# Nanobody design against a Deinococcus SCP domain-containing protein

The target was an SCP domain-containing protein from Deinococcus.

Target sequence: MTGMSTTRVLGAFALLLLGSASAQSLESQLLARLNDLRVAGVRCPTGTKAPAPRLNYSVTLASAAQQQALYMAATGRITHYGENGSTPKVRAASFGEHATSVTEIIFMGSPGPFERAVTWWLNSAVHCNVFTDARYASAGVSVLTGARGTAFVVVFSSNR

Starting nanobody, numbered sequentially along the chain: QVQLQESGGGLVQAGGSLRLSCAGSGRTSEILLSAWFRQAPGKEREFVSSIIWITGITVYRDSVKGRFTIARDNAANAVYLQMNSLKPEDTAVYYCAAYGFSGNYLYWGQGTQVTVSS

Backbone model:
Amino acid sequence: MTGMSTTRVLGAFALLLLGSASAQSLESQLLARLNDLRVAGVRCPTGTKAPAPRLNYSVTLASAAQQQALYMAATGRITHYGENGSTPKVRAASFGEHATSVTEIIFMGSPGPFERAVTWWLNSAVHCNVFTDARYASAGVSVLTGARGTAFVVVFSSNR
Amino acid sequence: QVQLQESGGGLVQAGGSLRLSCAGSGRTSEILLSAWFRQAPGKEREFVSSIIWITGITVYRDSVKGRFTIARDNAANAVYLQMNSLKPEDTAVYYCAAYGFSGNYLYWGQGTQVTVSS
Repeated sequence: MTGMSTTRVLGAFALLLLGSASAQSLESQLLARLNDLRVAGVRCPTGTKAPAPRLNYSVTLASAAQQQALYMAATGRITHYGENGSTPKVRAASFGEHATSVTEIIFMGSPGPFERAVTWWLNSAVHCNVFTDARYASAGVSVLTGARGTAFVVVFSSNR
Repeated sequence: QVQLQESGGGLVQAGGSLRLSCAGSGRTSEILLSAWFRQAPGKEREFVSSIIWITGITVYRDSVKGRFTIARDNAANAVYLQMNSLKPEDTAVYYCAAYGFSGNYLYWGQGTQVTVSS
């Protein structure tokens, strides 16, 4: 009299991680945005840029970006020269990046969406040419808000 | 959210030593970078030293290299600045700074006075 037939439909809940993931960091979102632009190709002030490969994230370059973002946020200076007059390549070398080519783009403004930095860079020939340059294979990003505003720093390297 | 408190400042004769401490409280488990800045009367705030928590890599202002040492204590959520061979030009208010928390905000301590008499 006891029928034991409970077919459990175990739906493997592929746990729906899509809606419950914590928000990505601003740095991750900004890098993804720059990579979408690189892959699509963009029009810079100097002309159309062909699609470029996605940049790999680099902890080493992120450390260099963090150091410069600290300098800019702490001092309010908008500059590629950091501590001890350091250049982007010198700062990257301090963290172990010894690539042939290292450069950076920066922006500082009122707290707000990073798209203001992206729009500024797109409309600047120098910055647009840098972040679309296919020679760069990796990047690090830092976004830091201080009393003087929000500093955005992206450091690029020719190393993978 | 994060509070930073410096301690260990004071008066010391030239050639002496001090050890500054920066204790963090609140959401300190996400610290990526800690730093020391200083400001002398009539001067701009200037960088002294920084440390990346994950890698332990340090940066120093050139004028303090070989005299100052920054270190972290992960268990205590603290950062230290050992200052040796102090000079009158090291006289300043020293500020601890840190960031890496959600919201990407730079936090500051209230500062501790260091006075080096000649």

All structures and binding changes described here were predicted by computer, not measured in experiments.

## CDR3 and the target strand

Round 1 changed the binder's tyrosine 105 to leucine, and predicted affinity was far lower. Tyr105, in CDR3, had rested against target Thr145. The variant had no reliable modelled pose, so the cause remained unclear.

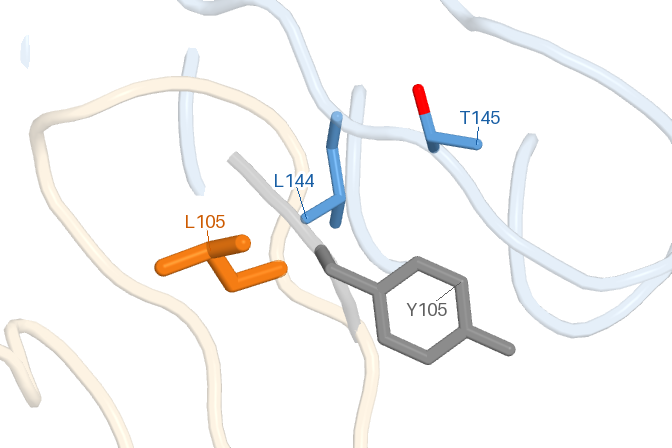
Tyrosine 105 to leucine, overlaid on the earlier pose near Leu144 and Thr145, with the old side chain gray, the new one orange and target residues blue. These views use one predicted model apiece and draw its polar contacts as dashes; only those that persist from model to model count as bonds in the text.

Round 2 combined asparagine 104 to serine with leucine 106 to isoleucine. Predicted affinity fell sharply, and the binder could not be placed with confidence. Asn104 had hydrogen-bonded to target Glu27 and the Val143 backbone, while Leu106 had nestled against target Leu70, Ala73, Ala74 and Leu144. Both had paired their backbones with target Thr145. Serine's shorter reach or isoleucine's branching near the backbone could have disturbed this arrangement.

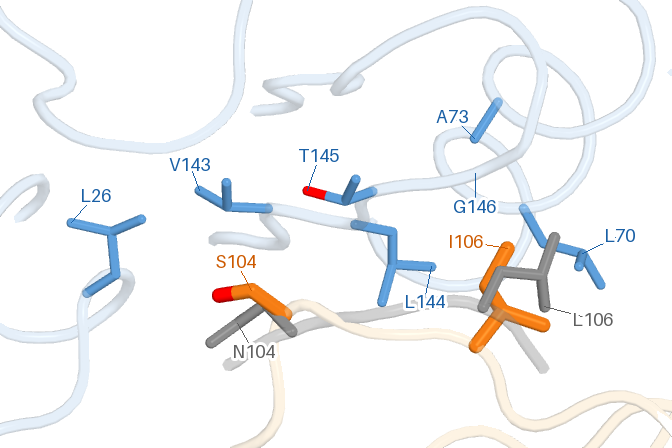
Asparagine 104 to serine and leucine 106 to isoleucine, with target Leu70, Ala73 and Val143 to Gly146.

## CDR1, CDR2 and the target helices

In round 3, leucine 33 to serine gave much lower predicted affinity. This CDR1 leucine had lain against target Leu70, a hydrophobic contact that a small, polar serine probably could not replace. No dependable pose emerged.

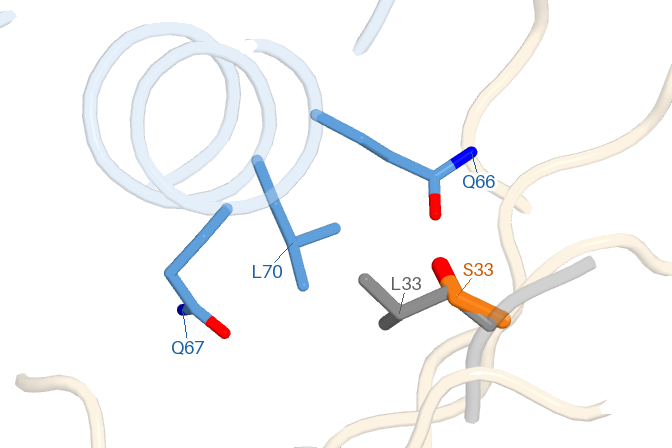
Leucine 33 to serine beside target Gln66, Gln67 and Leu70.

Changing the neighbouring leucine 32 to phenylalanine in round 4 also lowered predicted affinity greatly and left the pose uncertain. Leu32 had only grazed target Gln66, too little to explain the loss.

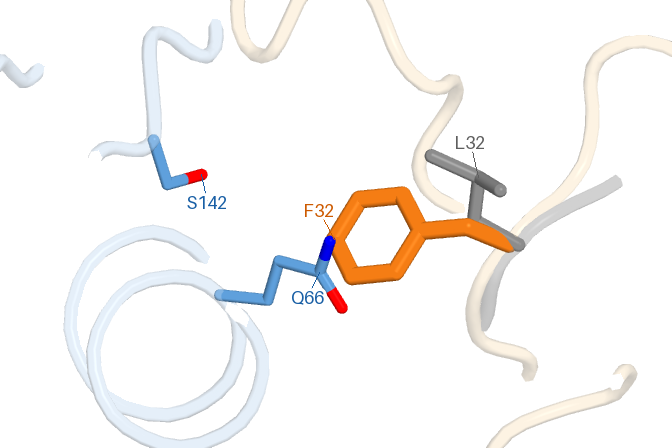
Leucine 32 to phenylalanine, overlaid on the earlier pose near target Gln66 and Ser142.

Round 5 changed serine 50 to threonine, and predicted affinity was far lower. Ser50, in CDR2, had hydrogen-bonded to target Gln67. Threonine kept a hydroxyl, so its extra methyl group may have crowded the site, though there was no trustworthy pose to confirm this.

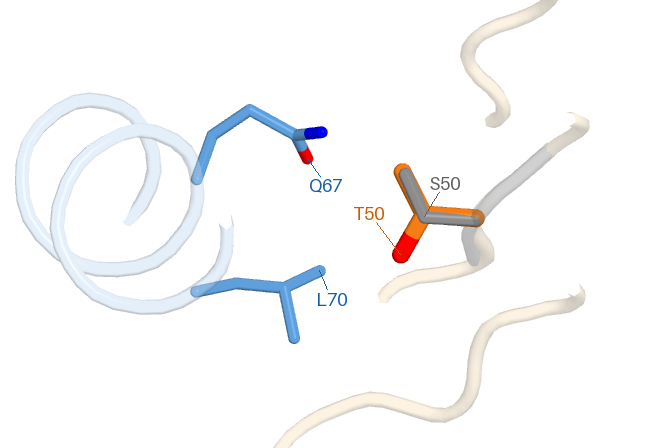
Serine 50 to threonine, overlaid on the earlier pose near target Gln67 and Leu70.

Round 6 paired leucine 33 to isoleucine with isoleucine 57 to proline, and predicted affinity dropped steeply. Ile33 met target Gln66 instead of Leu70, and binder Tyr99 lost its hydrogen bond to the Gln66 backbone. Pro57 kept the contact with target Phe95 but may have constrained CDR2. Neither change could be singled out.

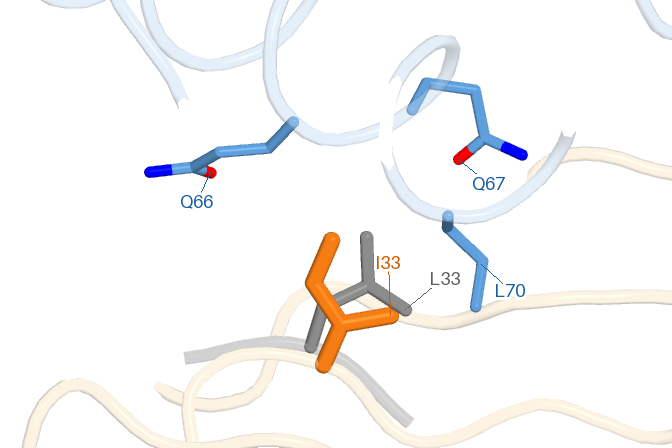
Leucine 33 to isoleucine beside target Gln66, Gln67 and Leu70.

## The polar side chains of CDR3

Round 7 changed tyrosine 99 to phenylalanine and asparagine 104 to histidine, giving far lower predicted affinity and no convincing pose. Phenylalanine lacked the hydroxyl that had bonded to the backbone of target Gln66. Histidine put a bulkier ring where the asparagine had reached target Glu27 and Val143.

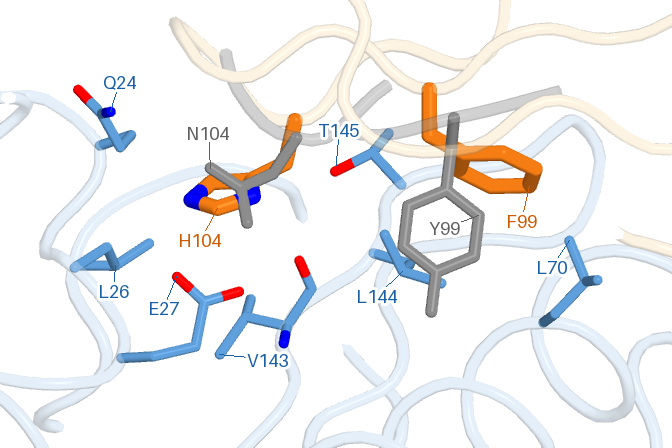
Tyrosine 99 to phenylalanine and asparagine 104 to histidine, with target Glu27, Leu70 and Val143 to Thr145.

Round 8 made the change of tyrosine 99 to phenylalanine alone, and predicted affinity was again much lower. The ring still lay against target Gln66 and Leu144, but the hydrogen bond was gone. Since the two residues differ only by a hydroxyl, that group appeared essential here.

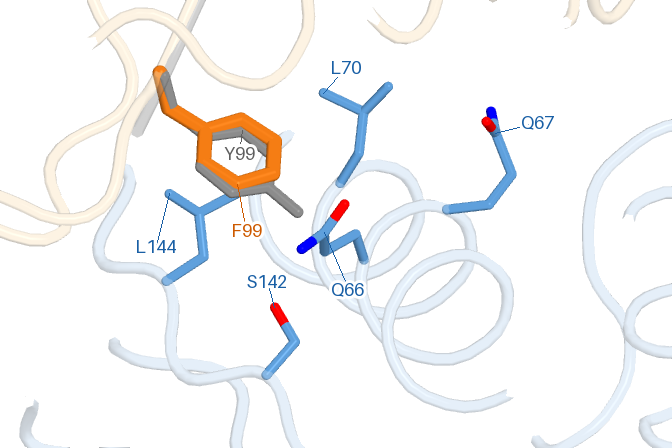
Tyrosine 99 to phenylalanine among target Gln66, Leu70, Ser142 and Leu144.

## Around target Phe95, Leu70 and Thr145

With isoleucine 52 to phenylalanine in round 9, predicted affinity was lower. Ile52, in CDR2, had touched target Phe95, and the ring additionally reached Ser63, Gln66 and Gln67. Broader contact did not mean a better fit, perhaps because the rigid ring crowded these polar residues.

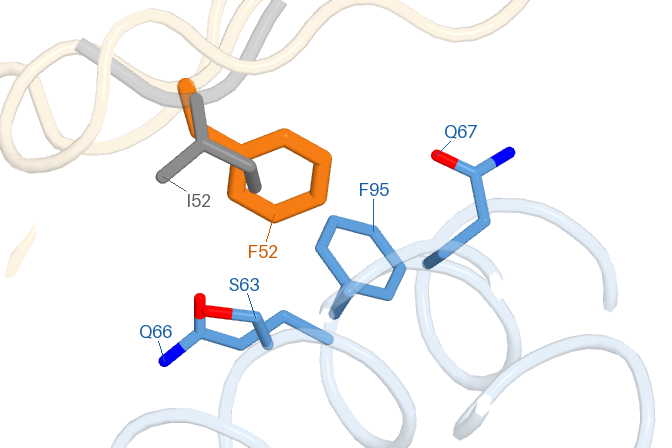
Isoleucine 52 to phenylalanine among target Ser63, Gln66, Gln67 and Phe95.

Round 10 changed alanine 35 to serine, which cut predicted affinity severely and gave no reliable pose. Ala35, in CDR1, had only brushed target Leu70. A hydroxyl may have been unwelcome near that hydrophobic side chain, but so faint a contact offered little evidence.

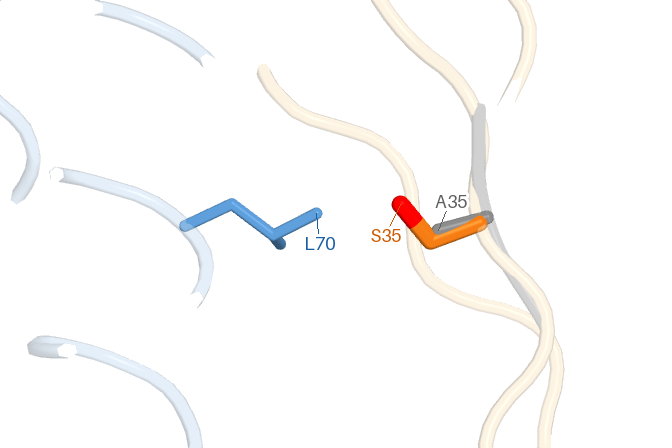
Alanine 35 to serine, overlaid on the earlier pose near target Leu70.

For asparagine 104 to leucine, in round 11, predicted affinity was far lower and the pose unresolved. Leucine was similar in size but had no amide to bond with target Glu27 or the Val143 backbone, suggesting that filling the space was not enough.

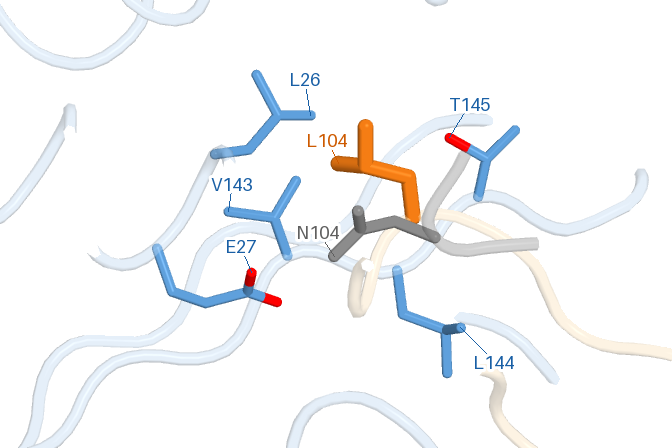
Asparagine 104 to leucine, overlaid on the earlier pose near target Leu26, Glu27 and Val143 to Thr145.

Round 12 combined isoleucine 54 to alanine with tyrosine 105 to arginine, and predicted affinity was higher. Position 54, in CDR2, made no consistent target contact before or after. Arg105 only skimmed target Leu144 and Thr145, where tyrosine had packed against Thr145, while binder Asn104 gained contact with target Leu26. CDR3 may have settled differently, but neither change could take the credit alone. Both entered the working design, until then the starting sequence.

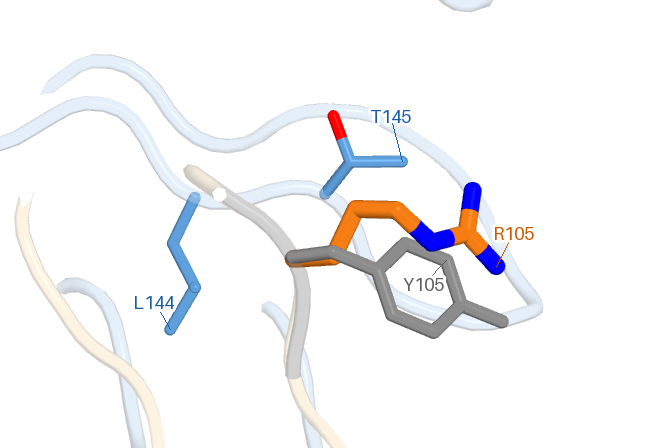
Tyrosine 105 to arginine beside target Leu144 and Thr145.

Round 13 changed isoleucine 52 to methionine, and predicted affinity rose above that of the working design. Met52 kept the contact with target Phe95 and extended to Ser63, while framework Phe47 gained contact with target Tyr71. The slender, flexible chain probably fitted where the phenylalanine of round 9 had been too bulky. Met52 was carried forward.

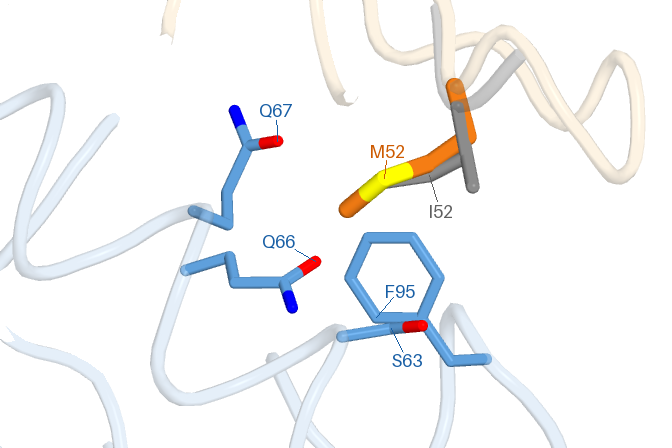
Isoleucine 52 to methionine among target Ser63, Gln66, Gln67 and Phe95.

In round 14, leucine 33 to threonine made predicted affinity much lower. Leu33 by now lay against both target Gln66 and Leu70. Threonine exchanged this packing for a hydrogen bond to Gln66, and binder Phe47 lost target Tyr71. Together with the serine and isoleucine variants, this suggested that leucine's reach to Leu70 mattered more than a new polar bond.

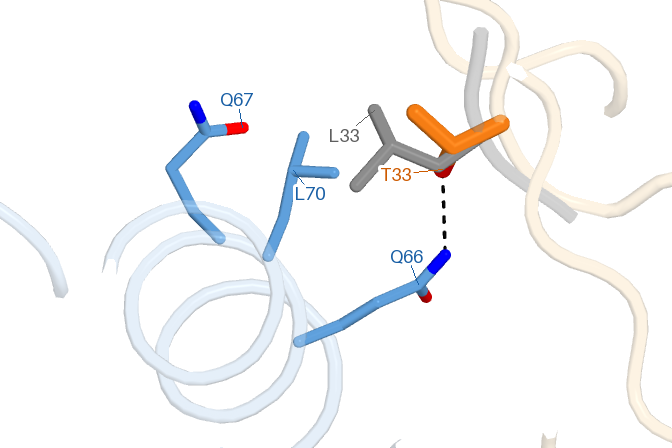
Leucine 33 to threonine beside target Gln66, Gln67 and Leu70.

## CDR3 near target Glu27 and Ser142

Round 15 changed asparagine 104 to aspartate, and predicted affinity plunged, with no credible pose. Aspartate had nearly the same shape, but its side chain could not donate hydrogen bonds and would have brought a negative charge close to target Glu27. Either could have undone the asparagine's bonding to Glu27 and Val143.

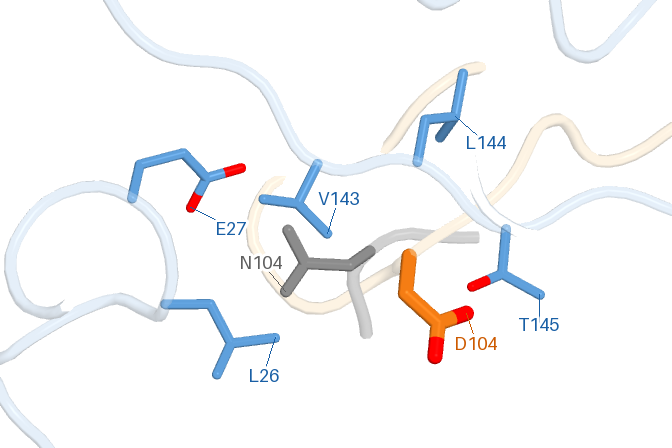
Asparagine 104 to aspartate, overlaid on the earlier pose near target Leu26, Glu27 and Val143 to Thr145.

After phenylalanine 101 to leucine in round 16, predicted affinity was essentially unchanged. Phe101 had rested on target Ser25, whereas leucine only grazed Glu27. The salt bridge from framework Glu44 to target Arg77 also disappeared, so neither interaction seemed decisive. The working design kept Phe101.

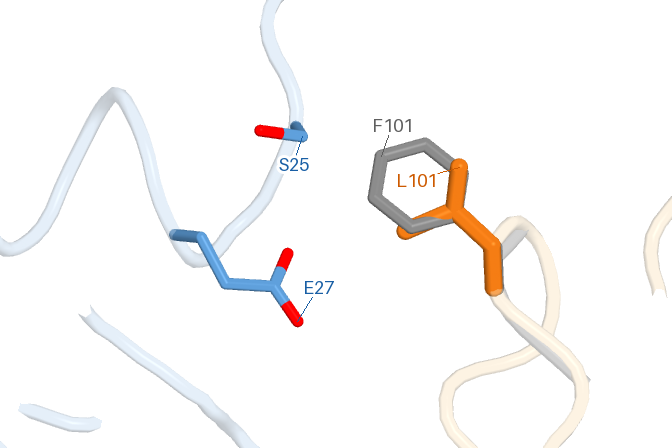
Phenylalanine 101 to leucine near target Ser25 and Glu27.

Round 17 changed tyrosine 99 to leucine, and predicted affinity was far lower. In the working design, Tyr99 now hydrogen-bonded to target Ser142 and the Val143 backbone. Leucine still touched target Gln66 and Leu144 but could not make those bonds. Binder Phe47 also lost target Tyr71, and binder Leu106 lost target Ala73. As in round 8, packing without the hydroxyl seemed insufficient.

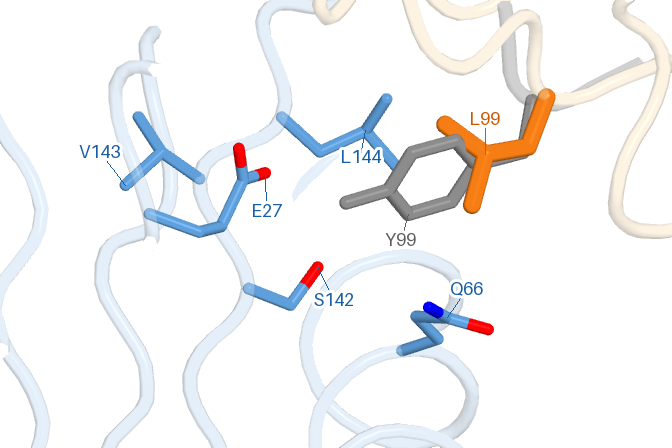
Tyrosine 99 to leucine among target Glu27, Gln66 and Ser142 to Leu144.

## What the predictions favor

The best design was the working design from round 13, carrying isoleucine 52 to methionine, isoleucine 54 to alanine and tyrosine 105 to arginine. Its interface was modelled with confidence, and its predicted affinity was far higher than that of the starting nanobody.

Its sequence: QVQLQESGGGLVQAGGSLRLSCAGSGRTSEILLSAWFRQAPGKEREFVSSIMWATGITVYRDSVKGRFTIARDNAANAVYLQMNSLKPEDTAVYYCAAYGFSGNRLYWGQGTQVTVSS

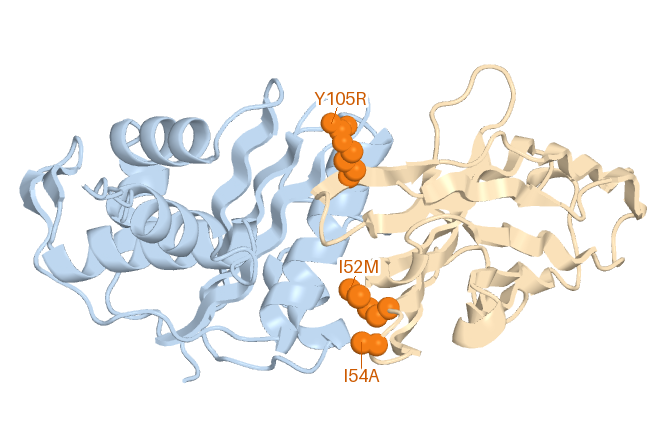
The whole final complex, with the target pale blue, the binder pale orange and the side chains that differ from the start as orange spheres.

Along the target strand from Ser142 to Thr145, the predictions favored precise hydrogen bonding from CDR3. That meant tyrosine at 99, for its ring and hydroxyl, and asparagine at 104, whose amide also reached target Glu27. Binder Asn104 and Leu106 paired their backbones with Thr145.

On the target helices, they favored hydrophobic side chains of the right shape: leucine at 33 against Leu70, and flexible methionine at 52 against Ser63 and Phe95. Small residues were preferred nearby, with alanine at 35 and serine at 50, the latter bonding to target Gln67. Binder Leu106, never varied alone, covered the patch around target Leu70 and Ala74 with framework Phe37 and Trp108. The bonds from framework Tyr60 and Asp62 to target Asn84 were present in both the starting and best designs but went untested.

Position 101 tolerated leucine, and Ala54 and Arg105 were supported only as a pair. The predictions argued against removing the hydroxyl at 99, placing a nonpolar or acidic residue at 104, shortening Leu33, enlarging positions 35 or 50, and using phenylalanine at 32 or 52 or leucine at 105.